# Mutations in a minibinder against an ACT domain-containing protein

The target is an ACT domain-containing protein from Alphaproteobacteria.

Target sequence: MSAATATEPSTSSPSFRRFHAPEQPRPVVHALDAPVWCYGVSADPSPGLLPRVLEFVAKRGLVPLVVHASRCVERDAHGIEDTLSVDLQVDGLDPDAARHVGNCLGEIVGVRHVAMSRRG

Starting binder: QIISLKEFNEEFKRVDKELEDVEAVRTNIDGELADEEKNILAVVISAYDKDGNPLMKPPLRFFLKDN

Predicted complex (target, then binder):
């Protein structure tokens, strides 16, 4: 019997899997003052695209609530289709700043389309 | 493992190149806020081949902090 329960090393400092069991286990954004802006980016893949997207947000002192990116390569009789999709959710932007971020994302070489929407 | 955005940029370029070399068909990067006060994202990177087999065992996991 290993008594491993007495040596649970994460009790003093929560692991990433426990998300710091804070007072709010799921994010409760004070959304009335800080709407969440959602950006859907469709792009041709490039090594620097996702880091550049994140750098635009970081320059404004913000960290995304959610980043989901997927690169998919499909091969068929007509050739190879290689696409990058990025879903980015951020708060802490007023509407003019949010529009500017969307415009900057659309100017990144390789970006085909940016869809911007707001929650809250 | 908490890394900075600068370290993430370098790490992602390396991972992206390696996954391209092994012909990954789908690469997913999933990040969500893990600590709002410290601006820490929990990030998972996974990748799959054309048959749906995972190419990363286990998936790469880390925490990303904005400076």

All structures and outcomes here are computed predictions, not measurements.

## Proline in place of Glu23

The first variant puts proline in place of Glu23, a binder loop residue with no lasting target contact. The mutation is predicted to be advantageous, and this variant becomes the reference. The binder shifts, Pro23 and Val22 form backbone hydrogen bonds with target Arg75, and Ala24 rests against target Glu74. Proline's ring may steady the loop leading into the first strand.

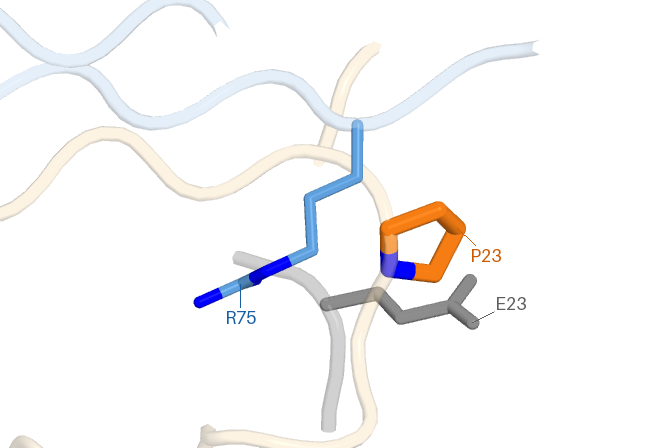
Proline (orange) in place of Glu23 (gray, superimposed), with target Arg75 (blue). Dashes in these pictures mark polar contacts in a single prediction; the description keeps to bonds found in a majority of the models.

## Isoleucine in place of Phe12

Isoleucine replaces first-helix Phe12, which grazes target Pro47 and Arg71. The prediction is severely damaging, so the reference stands. The binder can no longer be placed reliably, leaving no contacts to explain why.

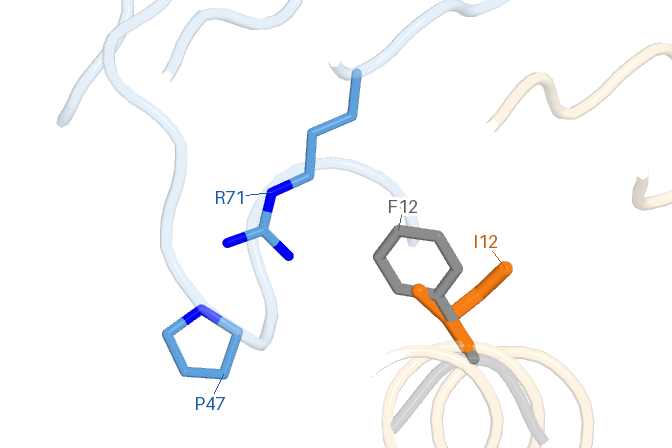
Isoleucine in place of Phe12, overlaid on the reference pose, with target Pro47 and Arg71.

## Glutamate in place of Asn9, isoleucine in place of Phe12

The same isoleucine now comes with glutamate in place of Asn9, which lies against target Pro51. This pair is predicted to be highly advantageous and is carried forward. Glu9 meets target Pro47 and Gly48, and Ile12 meets target Pro47 and Pro51. Binder Lys13 and Leu41 also reach target Pro47 and Leu54, respectively. Glu9 makes the difference when Ile12 is present, perhaps by reseating the helix, but is untested alone.

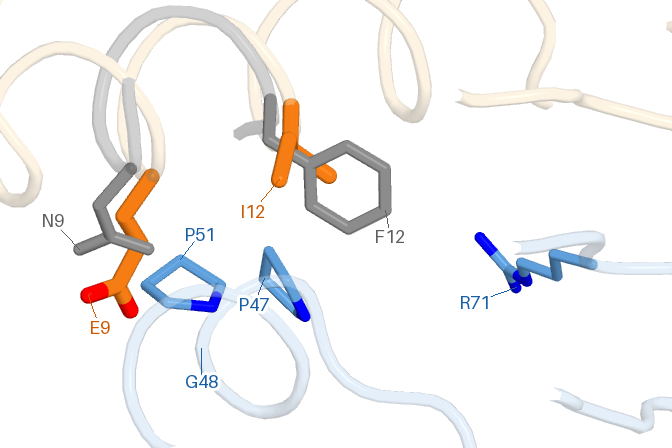
Glutamate and isoleucine in place of Asn9 and Phe12, with target Pro47, Gly48, Pro51 and Arg71.

## Glutamate in place of Asp16, valine in place of Leu33

Glutamate replaces helix residue Asp16, which forms a salt bridge with target Arg71. Valine replaces strand residue Leu33, which touches target Val63 and Leu65. Together they are predicted to be tolerated, and the reference is unchanged. Glu16 keeps the bridge, while Val33 keeps the packing and backbone bond with Leu65, probably preserving what matters.

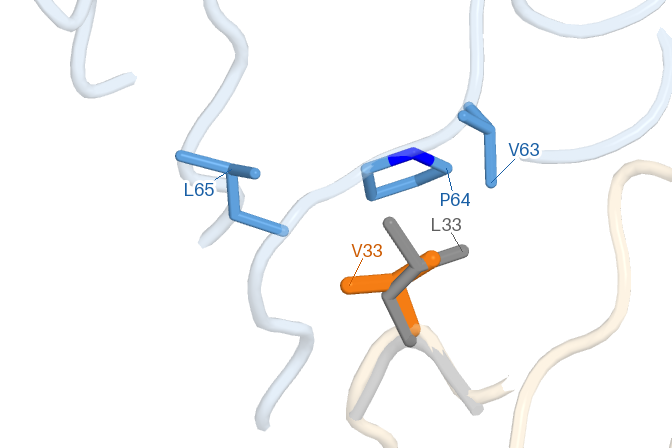
Valine in place of Leu33, with target Val63, Pro64 and Leu65.

## Aspartate in place of Pro23

Aspartate takes the place of Pro23, whose backbone bonds to target Arg75. Predicted to be damaging, the mutation is dropped. Asp23 makes no stable contact, and binder Val22 also loses its bond to Arg75. As with the original glutamate, an acidic residue seems to leave this loop poorly positioned.

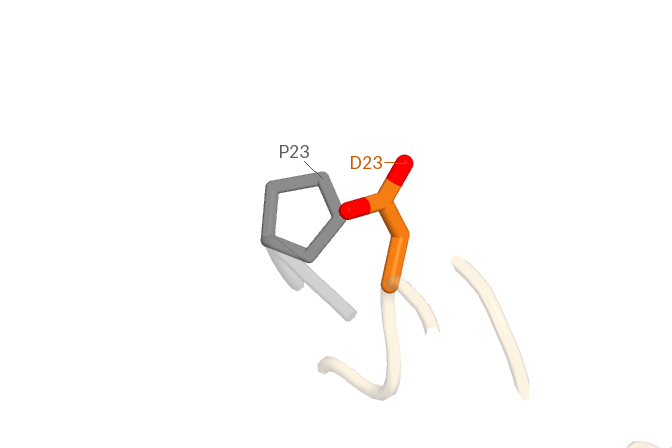
Aspartate in place of Pro23, with no target residue close enough to draw.

## Glutamate in place of Val25

This variant has glutamate in place of Val25, a first-strand residue paired through its backbone with target Val73. The predicted effect is strongly damaging, and valine stays. The pairing survives, but binder Val22 and Pro23 release target Arg75, and Leu41 leaves target Leu54. Branched valine favors strand geometry, so glutamate may loosen this end.

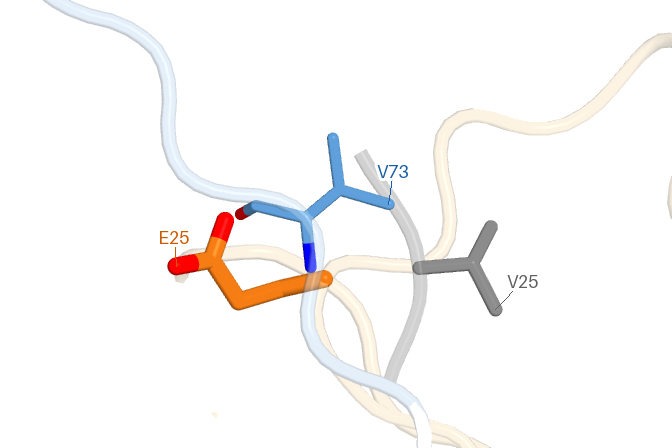
Glutamate in place of Val25, with target Val73.

## Isoleucine in place of Asn39

In the binder's second strand, isoleucine replaces Asn39, which rests on target Val63. This is predicted to be damaging and is not kept. Ile39 has no persistent contact, although binder Leu41 gains one with target Val67. Fit probably matters more here than hydrophobicity.

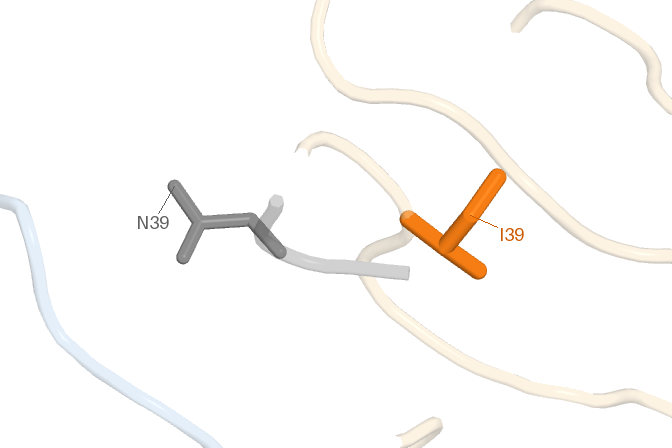
Isoleucine in place of Asn39, with no target residue close enough to draw.

## Valine in place of Pro23

Valine replaces Pro23, the backbone partner of target Arg75. The mutation is predicted to be severely damaging, so proline remains. No dependable arrangement of the complex emerges, and lost loop rigidity is only a possible cause.

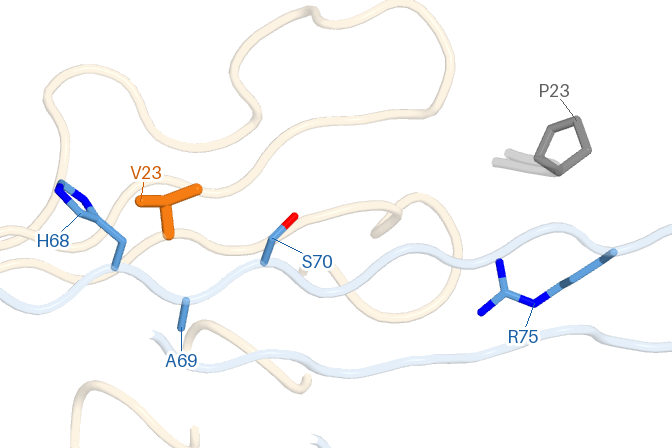
Valine in place of Pro23, overlaid on the reference pose, with target His68, Ala69, Ser70 and Arg75.

## Tyrosine in place of Glu20

In the same loop, tyrosine replaces Glu20, which only brushes target Arg75. A strongly damaging prediction leaves the reference as it is. Tyr20 finds no lasting partner, the binder moves, and its Val22 and Pro23 lose their bonds to Arg75. Glutamate's charge may help hold the loop near that arginine.

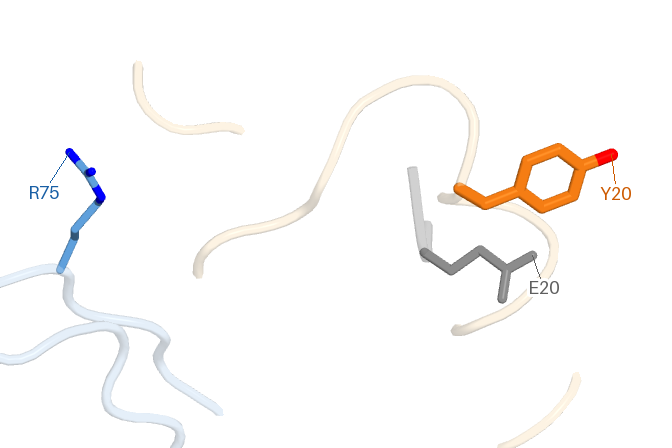
Tyrosine in place of Glu20, with target Arg75.

## Tryptophan in place of Glu36

Tryptophan replaces Glu36, a binder loop residue in light contact with target Val63. It is predicted to be highly damaging and is discarded. Trp36 settles on nothing and the binder shifts, separating its Arg26 from target Ser70 and its Leu41 from target Leu54. The rigid ring may be too bulky here.

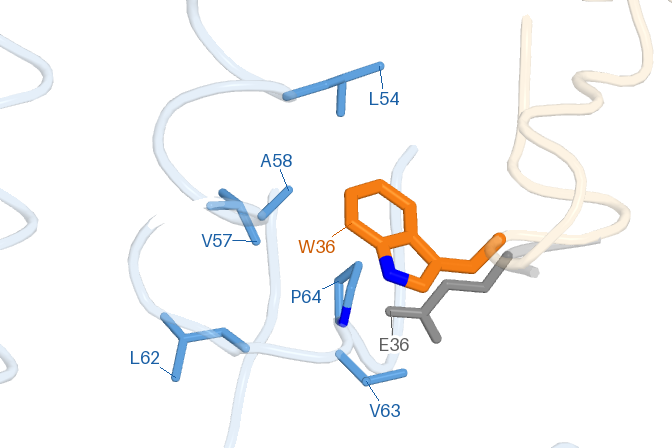
Tryptophan in place of Glu36, with target residues including Leu54, Val63 and Pro64.

## Arginine in place of Glu36, leucine in place of Asp66

Arginine now replaces Glu36, beside target Val63, and leucine replaces Asp66, which touches target Ala58 from the binder's tail. The combination is predicted to be advantageous and becomes the reference. Arg36 forms a salt bridge with target Asp91, while Leu66 covers target Leu54 and Ala58. Charge pairing and hydrophobic burial could both contribute, as neither is tested separately.

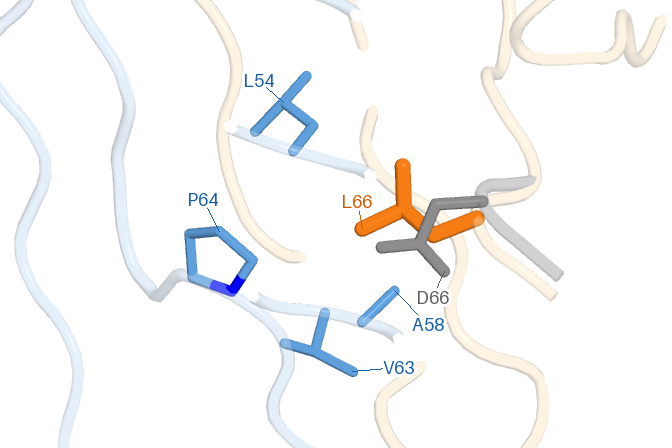
Leucine in place of Asp66, with target Leu54, Ala58, Val63 and Pro64.

## Tyrosine in place of Ile12, lysine in place of Arg26

Tyrosine replaces Ile12, which contacts target Pro47 and Pro51, and lysine replaces strand residue Arg26, which lies on target Cys72. The pair is predicted to be damaging and is set aside. Lys26 retains Cys72, but Tyr12 keeps only Pro47. Binder Glu9 and Asn28 lose their packing against target Pro47 and His68, respectively. The ring may displace the helix, though either mutation could be responsible.

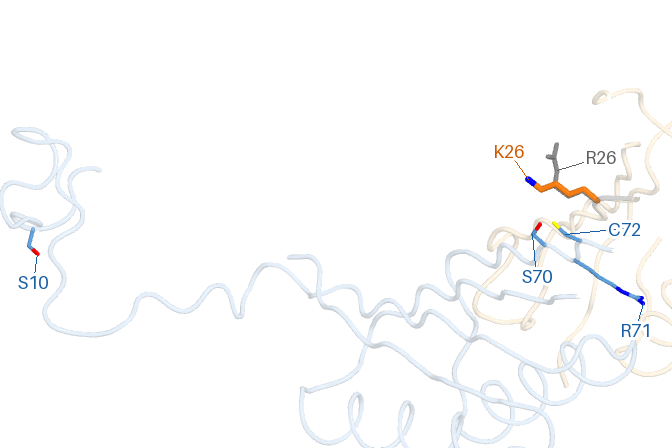
Lysine in place of Arg26, with target Ser10, Ser70, Arg71 and Cys72.

## Tyrosine in place of Pro23, histidine in place of Tyr48

Tyrosine replaces Pro23, bonded to target Arg75, and histidine replaces second-strand Tyr48, which has no regular target contact. The prediction is that both together are tolerated, and the reference holds. Tyr23 keeps the backbone bond and also leans on Arg75, perhaps compensating for proline's lost rigidity. His48 stays out of the interface.

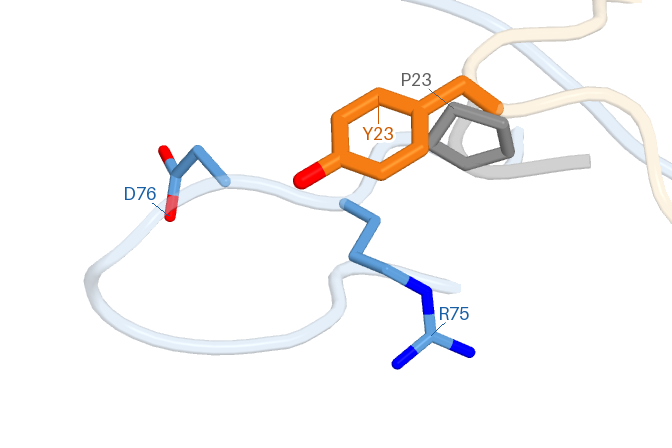
Tyrosine in place of Pro23, with target Arg75 and Asp76.

## Tyrosine in place of Val22, valine in place of Pro23

Tyrosine and valine replace Val22 and Pro23, both hydrogen-bonded to target Arg75. The variant is predicted to be neutral and is not adopted. Both bonds persist. Valine's earlier cost therefore appears to depend on context, which now includes binder Tyr22, Arg36 and Leu66.

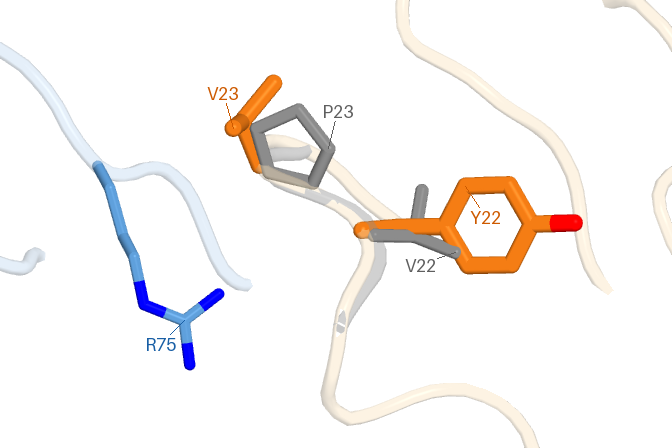
Tyrosine and valine in place of Val22 and Pro23, with target Arg75.

## Serine in place of Phe8, alanine in place of Val22

Serine replaces helix residue Phe8, which covers target Leu50 and Pro51, and alanine replaces Val22, bonded to target Arg75. Predicted to be severely damaging, the pair is rejected. Ser8 merely grazes Pro51, and Ala22 loses the bond. Reduced hydrophobic packing, a looser loop or both could account for this.

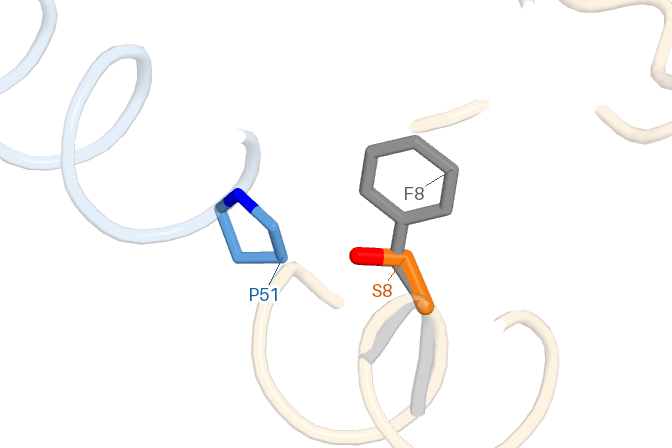
Serine in place of Phe8, with target Pro51.

## Aspartate in place of Glu9, glycine in place of Ala24

Aspartate replaces Glu9, which touches target Pro47 and Gly48, and glycine replaces strand residue Ala24, which touches target Glu74. The predicted result is strongly damaging, and neither is kept. Asp9 contacts target Pro51 instead, and Gly24 only skims target Val73. Binder Ile12 leaves Pro47, while Val22 and Pro23 release target Arg75. Shorter reach and a more flexible strand are both plausible causes.

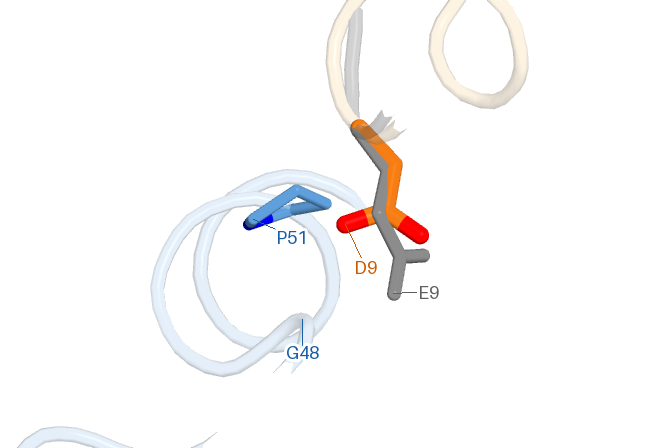
Aspartate in place of Glu9, with target Gly48 and Pro51.

## What this target wants from a binder

The best design carries Glu9, Ile12, Pro23, Arg36 and Leu66, a set predicted to be highly advantageous over the start.

Final binder: QIISLKEFEEEIKRVDKELEDVPAVRTNIDGELADREKNILAVVISAYDKDGNPLMKPPLRFFLKLN

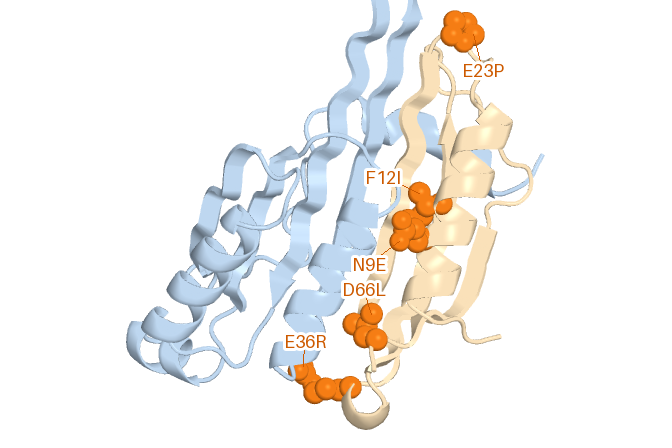
The final complex, with the target pale blue, the binder pale orange and mutated side chains as orange spheres.

The predictions favor a binder strand whose Val25, Thr27, Ile29, Gly31 and Leu33 pair with the target backbone between Leu65 and Val73. The preceding loop should keep its backbone bonds to target Arg75, as it does with Glu20 and Pro23, although tyrosine or valine at 23 is tolerated in some combinations.

On the binder helix, they favor hydrophobic Phe8 and the pairing of Glu9 with Ile12 over the target's Pro47 to Pro51 patch, plus an acid at 16 facing target Arg71. Elsewhere, they favor small, polar Asn39 against target Val63, and positive Arg36 near target Asp91 together with hydrophobic Leu66 on target Leu54 and Ala58.

In the binder, the predictions argue against acids at 23 or 25, tyrosine at 20, tryptophan at 36, isoleucine at 39, and Ile12 alongside Asn9. Shrinking positions 8 and 22, or 9 and 24, is also disfavored, as is Tyr12 with Lys26, though these are judged only as pairs.